Engineer: The target is a DUF3052 domain-containing protein.

Target sequence: MSATAGQAQGERSLAERLGLKPGQVVQEIGWDEDADDDLRDSIEELTGNELVDEDFEDVVDIVLLWWRDGDGDLFDALSSVLTNLSEGGQIWLLTPKAGRDGHVEPSDIGEDATTAGLSQTSSISAAPDWSGTRLATPKARR

Starting binder: SPLSPYTLAAIEFVRELVRRGVKDKTVYFVVKDPVEANDVLNEEFDQDEIGLDIQTFNSPEFLYEYLQ

The predicted pose of the binder on its target:
């Protein structure tokens, strides 16, 4: 018999899937009408902070980057968002899932992330129509 | 290009969980290319419909860090 572990493990909020913590400052880049409002609301609820936009000029803990094939050069976008990212901060790259308009091939994500000096550390289903890829700087020291 | 044996094994594992009625759980895979693996898994499964949150990681160390 499937153990009770096969039952509800608790309804992890969408933001909890991303591993976000209370108090984190999250910058949102690339928002458009196709963005998932439930995910955005979940993030604000969990962190206790409203999402800041591209005009925010201080250090952020997380960048939430909505990206579709056709939005331009991903390497340039990743390089740009690193400017305000704290040491040890992370980028959650949100791309349309396979089969959706604007889907980005995994190999293209990997190539541009590597070129920008970022590691692909994990991937999740961030929202019904959106994959999330966590990109982090390597722990380069000294 | 063809799916890696690890991605194929992950698909079969998820199918078995669905067959057994496992729901509302997070399933963690450690794989060399987490983005490719999850892209395929999202194509094979609607995670919300089957009630599984599938997360892929490129190393046990990152999974461990995430679970903290």
């Amino acid at each position: 018999m499937s153990a009770t572990a096969g039952q509800a493990q608790g309804e992890r909020s969408l933001a909890e899937r991303l591993g976000l913590k209370p108090g984190q400052v999250v910058q949102e880049i690339g928002w458009d009408e196709d963005a998932d409002d439930d995910l955005r609301d979940s993030i604000e609820e969990l962190t206790g902070n409203e999402l800041v936009d591209e005009d925010f000029e201080d250090v952020v803990d997380i960048v939430l980057l909505w990206w579709r094939d056709g939005d331009g050069d991903l390497f340039d976008a990743l390089s740009s968002v690193l400017t305000n990212l704290s040491e040890g901060g992370q980028i959650w790259l949100l791309t349309p899932k396979a089969g959706r308009d604007g889907h980005v091939e995994p190999s293209d994500i990997g190539e541009d992330a590597t070129t920008a000096g970022l590691s692909q550390t994990s991937s999740i289903s961030a929202a019904p129509d959106w994959s999330g890829t966590r990109l982090a700087t390597p722990k380069a020291r000294r | 290009s063809p799916l890696s044996p690890y991605t194929l094994a992950a698909i079969e594992f998820v199918r078995e969980l669905v067959r057994r009625g496992v729901k509302d759980k997070t399933v963690y895979f450690v794989v060399k290319d987490p983005v490719e693996a999850n892209d395929v898994l999202n194509e094979e499964f609607d995670q919300d419909e089957i009630g599984l949150d599938i997360q892929t990681f490129n190393s046990p160390e990152f999974l461990y860090e995430y679970l903290q």

Analyst: Every structure and outcome here comes from comparing predicted interfaces, and none is measured.

Engineer: What does N58D/F62L do to the starting binder?

Analyst: The pair is computed to be unfavorable. In a binder loop, Asp58 keeps the backbone hydrogen bond to target Thr121 but loses the bond Asn58 makes to the backbone of target Gln120. In helix 3, Leu62 rests on Thr121 just as Phe62 does. Either change could be responsible, and the start remains the working design.

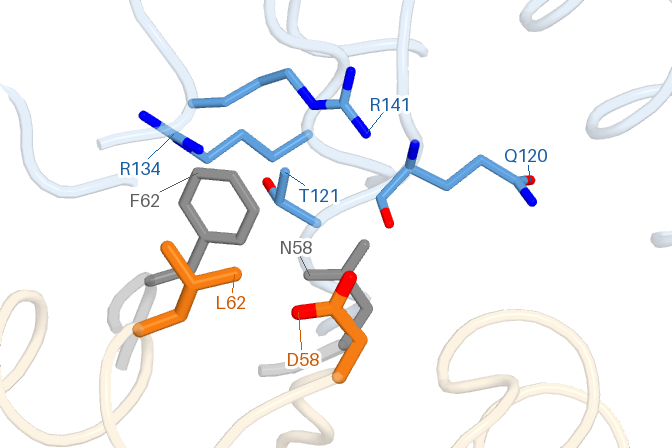
N58D/F62L, with old side chains in gray, new ones in orange, and target Gln120, Thr121, Arg134 and Arg141 in blue. These views use one predicted model apiece and draw its polar contacts as dashes; the description keeps to bonds found in a majority of the models.

Engineer: How about V22I/N38D?

Analyst: Computed binding goes down, so both are dropped. Binder loop position 22 has no lasting target contact either way. In helix 2, Asn38 bonds to the backbone of target Ser123 and touches Ile124, whereas Asp38 bonds to Ser123 and Ser131 and leaves Ile124. Binder Tyr66 also gains contact with target Arg17. A negative charge at 38 may cost more to desolvate than its hydrogen bonds repay.

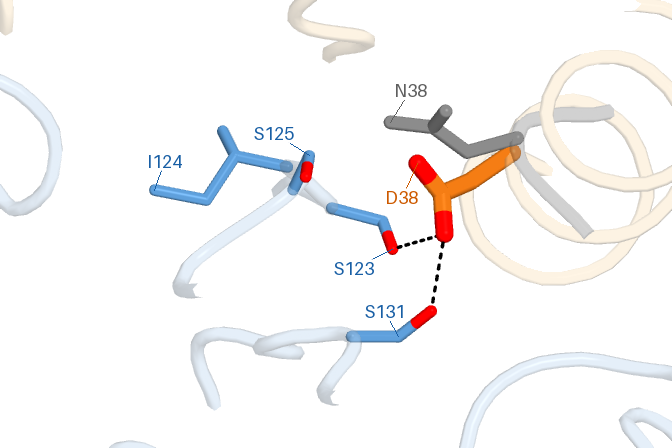
N38D beside target Ser123, Ile124, Ser125 and Ser131.

Engineer: And N38Y on its own?

Analyst: Predicted binding is about level, so Asn38 stays. The ring spreads over target Ser123, Ile124, Ser125 and Ser131, bonding to the Ser125 backbone in place of Ser123's. Elsewhere, binder Tyr66 gains packing against target Arg17 while binder Asp53 loses it, and binder Asn42 leaves target Lys97. The gains and losses plausibly cancel.

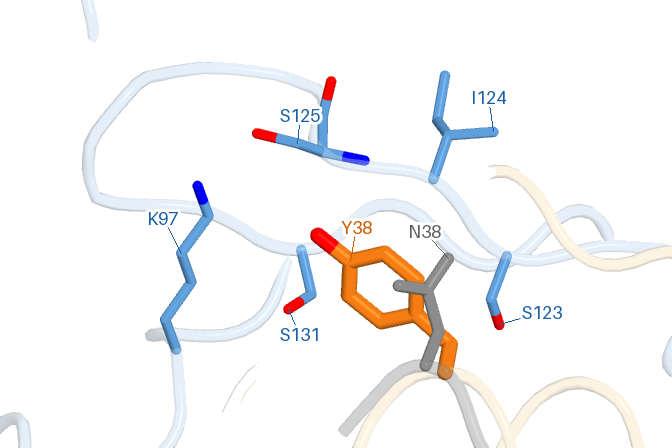
N38Y with target Lys97, Ser123, Ile124, Ser125 and Ser131.

Engineer: What happens with V31F, in strand 1?

Analyst: It is predicted to boost binding and joins the working design. Neither valine nor phenylalanine holds a contact with the target here, but binder Asn38 gains a hydrogen bond to target Ser123. The larger side chain may act indirectly, by adjusting the binder's own packing.

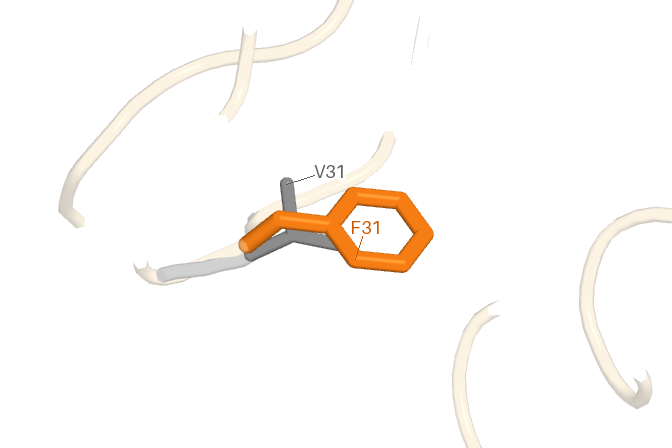
V31F, with no target residue near enough to draw.

Engineer: What about V35T/N42L, both in helix 2?

Analyst: The modelled interface deteriorates sharply, and the pair is discarded. Binder Val35 sits against target Pro106, Gln120 and Thr133; threonine keeps only Pro106 and adds Ser107. Binder Leu42 moves onto target Ser123 and Ile124, giving up asparagine's contact with Lys97 and bond to Ser131. Binder Gln47 also leaves target Ser125. A polar group at 35 or a purely nonpolar one at 42 could be the mismatch.

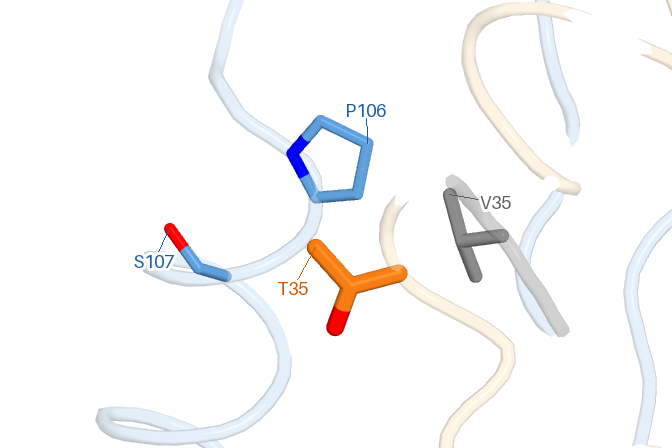
V35T near target Pro106 and Ser107, with the old binder laid onto the new pose.

Engineer: How does the loop change D33E fare?

Analyst: It is predicted to diminish binding, so Asp33 stays. Aspartate only grazes target Gln120, and glutamate finds no stable partner. The binder shifts, and its Pro34 comes off target Ser122. Since the charge is the same, the extra length is the likely trouble.

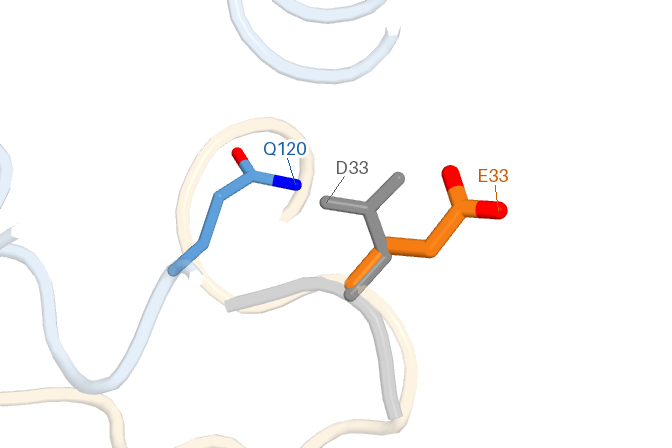
D33E beside target Gln120.

Engineer: What comes of Q47L/Y66F?

Analyst: This step is computed to be unfavorable and is set aside. Binder loop residue 47 lies against target Ser125 in both forms. In helix 3, Phe66 touches target Leu18 and Gly19 but lacks the hydroxyl that bonds Tyr66 to the backbone of target Arg17. Binder Asn38 also loses a bond to target Ser123. The hydroxyl may matter, though it isn't tested alone.

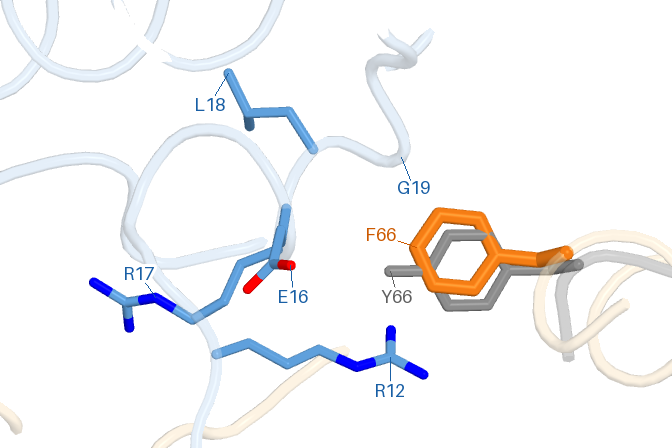
Y66F with target Arg12, Glu16, Arg17, Leu18 and Gly19.

Engineer: And N42H/Q47I?

Analyst: Computed binding goes down steeply, and neither is kept. In the working design, Asn42 touches target Lys97 and bonds to Ser131, while Gln47 meets target Ser125. The variant cannot be placed reliably on the target, so there are no new contacts to explain the drop.

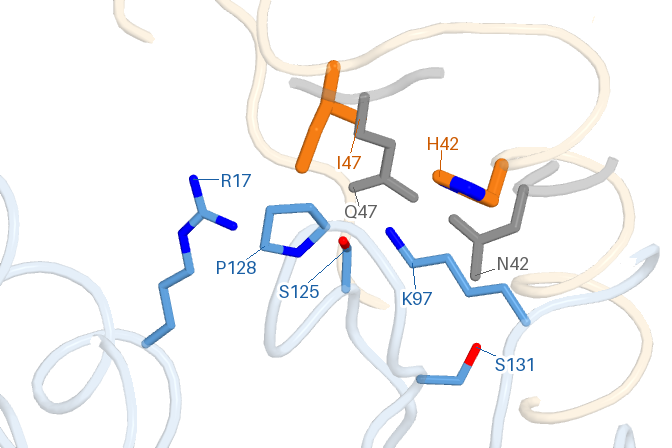
N42H/Q47I with target Arg17, Lys97, Ser125, Pro128 and Ser131.

Engineer: What does I54Y do in strand 2?

Analyst: The modelled interface deteriorates, so Ile54 remains. Isoleucine lightly brushes target Ser123, Ile124 and Ser125, while tyrosine settles on none of them. Binder Asn38, Asn42 and Gln47 also lose contacts with target Ser123, Lys97 and Ser125, respectively. The bulky ring may be displacing its neighbors.

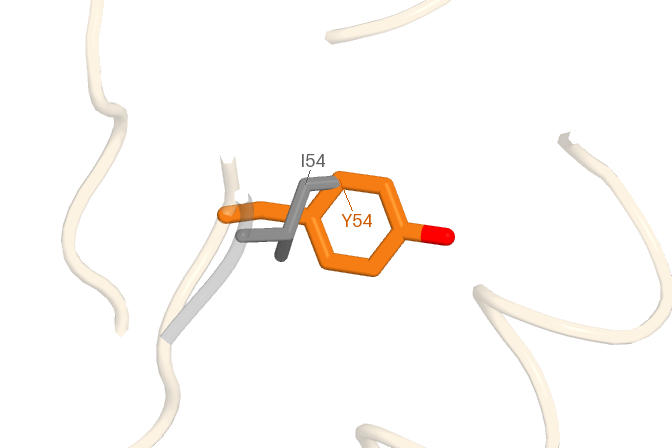
I54Y, with no target residue within drawing range.

Engineer: How does N58K/F62D compare?

Analyst: Computed binding goes up, and both changes enter the working design. Binder Lys58 preserves asparagine's backbone hydrogen bond and packing with target Thr121. Binder Asp62 still touches Thr121 but lacks phenylalanine's contact with target Arg134. These contacts don't explain the gain. An acid near Arg134 might help electrostatically, but neither change can be credited alone.

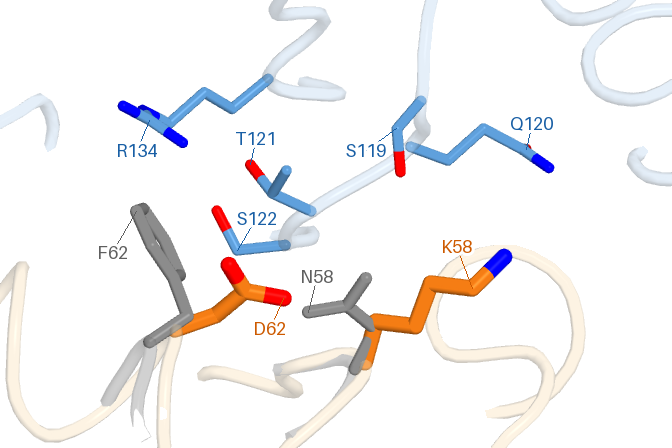
N58K/F62D with target Ser119, Gln120, Thr121, Ser122 and Arg134.

Engineer: Back in helix 2, what about N38K/N42D?

Analyst: The pair is computed to be favorable and is carried forward. Binder Lys38 gives up asparagine's hydrogen bonds to target Ser123 and lies along Ser123 and Ile124. Binder Asp42 only skims target Lys97 and Ser131, which Asn42 engages more firmly. Lysine's long aliphatic stem may suit Ile124, or the acid may suit nearby Lys97, but the contacts alone leave the gain unexplained.

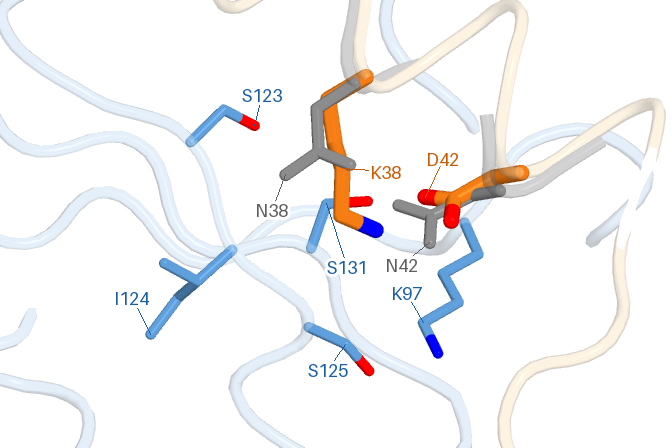
N38K/N42D among target Lys97, Ser123, Ile124, Ser125 and Ser131.

Engineer: What is the effect of V30A/E36K?

Analyst: It is predicted to diminish binding greatly, so the working design stands. In strand 1, Val30 packs against target Thr4 and shares a backbone hydrogen bond with it; Ala30 does neither. Helix 2 residue 36 hardly reaches target Pro106 with either charge. Binder Lys25 loses target Gln7, although binder Lys58 gains a bond to target Ser119. Alanine favors strands less than valine and may loosen this one, but the charge reversal could also contribute.

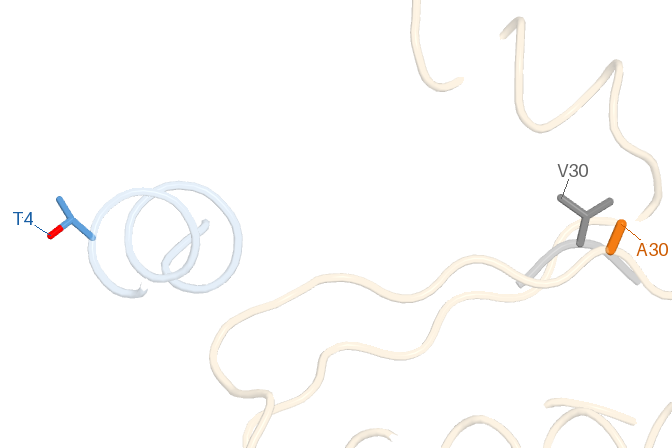
V30A beside target Thr4.

Engineer: And K25T/I54N, one in each strand?

Analyst: The modelled interface deteriorates badly, and both are dropped. Binder Thr25 loses lysine's contact with target Gln7, and binder Asn54 retains only a faint touch on target Ile124. Binder Asp53 and Tyr66 both stop packing against target Arg17. A polar residue at 54 may unsettle strand 2, though this step doesn't isolate it.

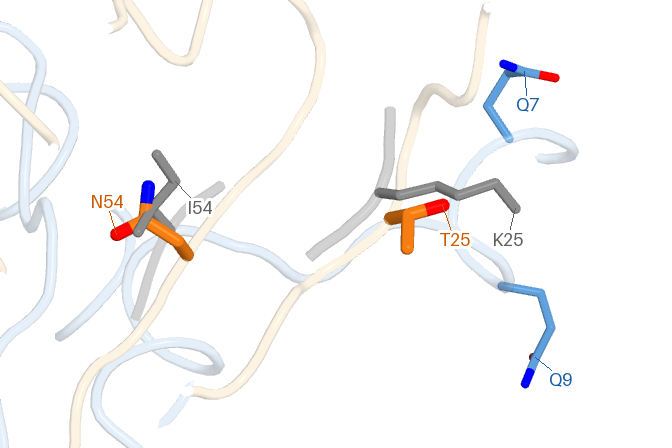
K25T/I54N with target Gln7 and Gln9.

Engineer: Where does F13W/K25M lead?

Analyst: Computed binding goes down, so neither is adopted. In helix 1, Trp13 reaches target Ala5, where Phe13 has no regular partner. Binder Met25 trades lysine's packing on target Gln7 for glancing contact with Ala8 and Gln9, and binder Asp39 loses its hydrogen bond to target His103. Those losses seem to outweigh the new contact.

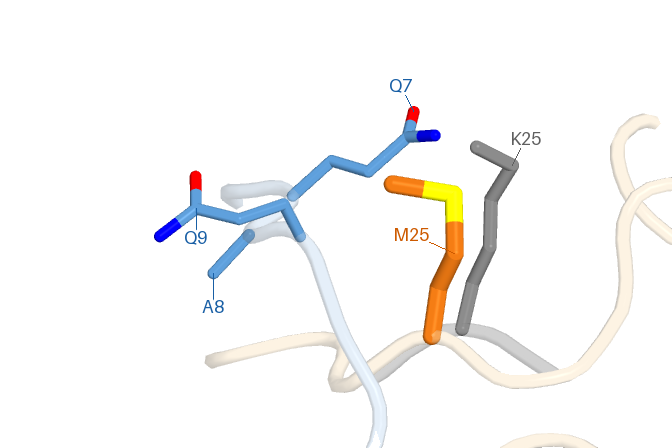
K25M near target Gln7, Ala8 and Gln9.

Engineer: What about D53Y, in strand 2?

Analyst: It is computed to be strongly unfavorable, and Asp53 stays. The aspartate packs against target Arg17 and forms a salt bridge with it, which neutral tyrosine cannot do. Losing that charge pair is a plausible cause, but the variant's placement is too uncertain to say what the ring does.

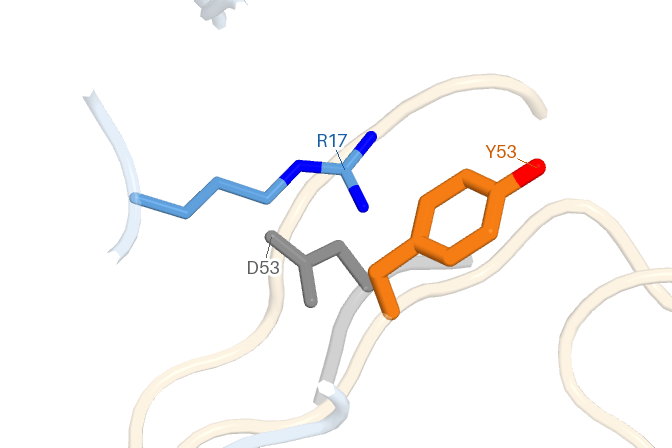
D53Y beside target Arg17, with the variant laid onto the earlier design's pose.

Engineer: And Q55M, along the same strand?

Analyst: The modelled interface improves, and Met55 joins the working design. Glutamine rests on target Ile124 alone, while methionine spans Ile124 and Arg17. Binder Asp53 stops packing against Arg17 but keeps the salt bridge, and binder Asp42 gains a hydrogen bond to target Ser131. A flexible nonpolar side chain probably suits the patch formed by isoleucine and arginine's hydrocarbon stem.

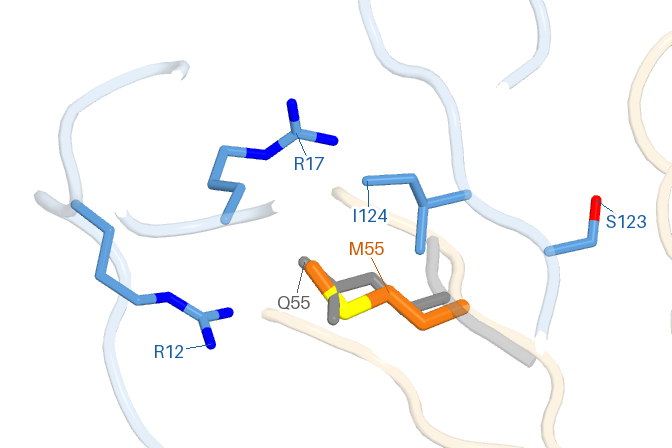
Q55M with target Arg12, Arg17, Ser123 and Ile124.

Engineer: What does Q68H do?

Analyst: Computed binding is essentially unchanged, and Gln68 is retained. This is the binder's C-terminal residue, and neither side chain stays in touch with the target.

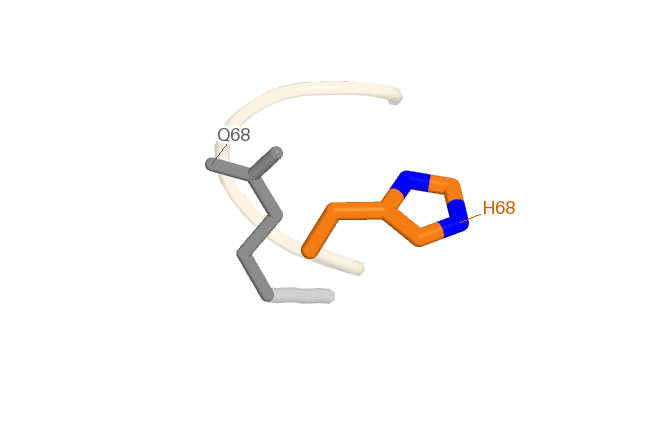
Q68H, with no target residue close enough to show.

Engineer: How about K25R/K32D?

Analyst: The pair is computed to be roughly neutral and is not taken up. In strand 1, Arg25 reaches target Gln7, which Lys25 no longer holds in the working design. Binder loop residue 32 has no persistent target contact with either charge. The added contact brings no evident net benefit.

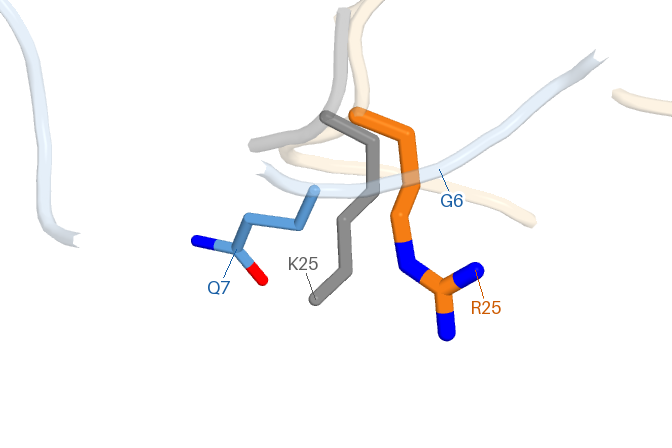
K25R beside target Gly6 and Gln7.

Engineer: Which design comes out best overall?

Analyst: The one carrying V31F/N38K/N42D/Q55M/N58K/F62D. Its predicted binding is far better than the start's, and its interface is modelled with confidence.

Final binder: SPLSPYTLAAIEFVRELVRRGVKDKTVYFVFKDPVEAKDVLDEEFDQDEIGLDIMTFKSPEDLYEYLQ

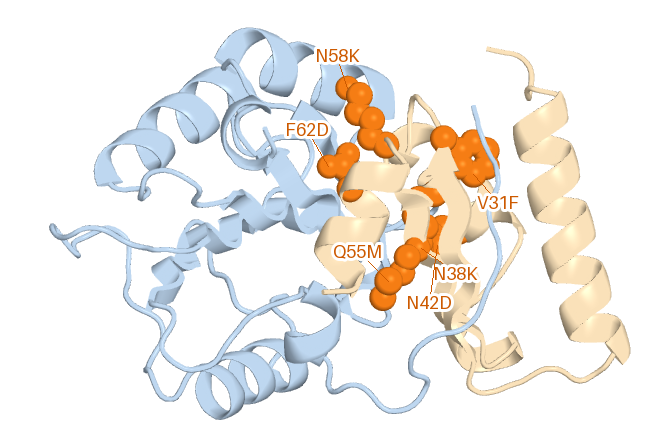
The whole final complex, with the target in pale blue, the binder in pale orange and side chains that differ from the start as orange spheres.

Engineer: What does this target want from a binder?

Analyst: The predictions favor backbone pairing with the target's strand, through binder Thr56 to target Ser123 and binder Lys58 to target Thr121. Around it they favor nonpolar packing: binder Pro34 and Phe57 on target Ser122, Val35 on target Pro106, Gln120 and Thr133, and Met55 on target Arg17 and Ile124.

Polar partners complete the modelled interface. Binder Asp53 and Glu65 form salt bridges with target Arg17 and Arg134, respectively, and binder Asp39 bonds to target His103. Binder Thr26, Tyr28 and Tyr66 bond to target Arg12, with Tyr66 also reaching the Arg17 backbone. Within the binder, Lys38 with Asp42 and Lys58 with Asp62 are favored as pairs, and Phe31 appears to help indirectly.

The predictions argue against tyrosine at binder position 53 or 54 and against lengthening Asp33. From combined changes, and so less certainly, they also discourage shrinking Val30, putting polar residues at 35 or 54, an acid at 38, or leucine or histidine at 42, and removing the hydroxyl of Tyr66.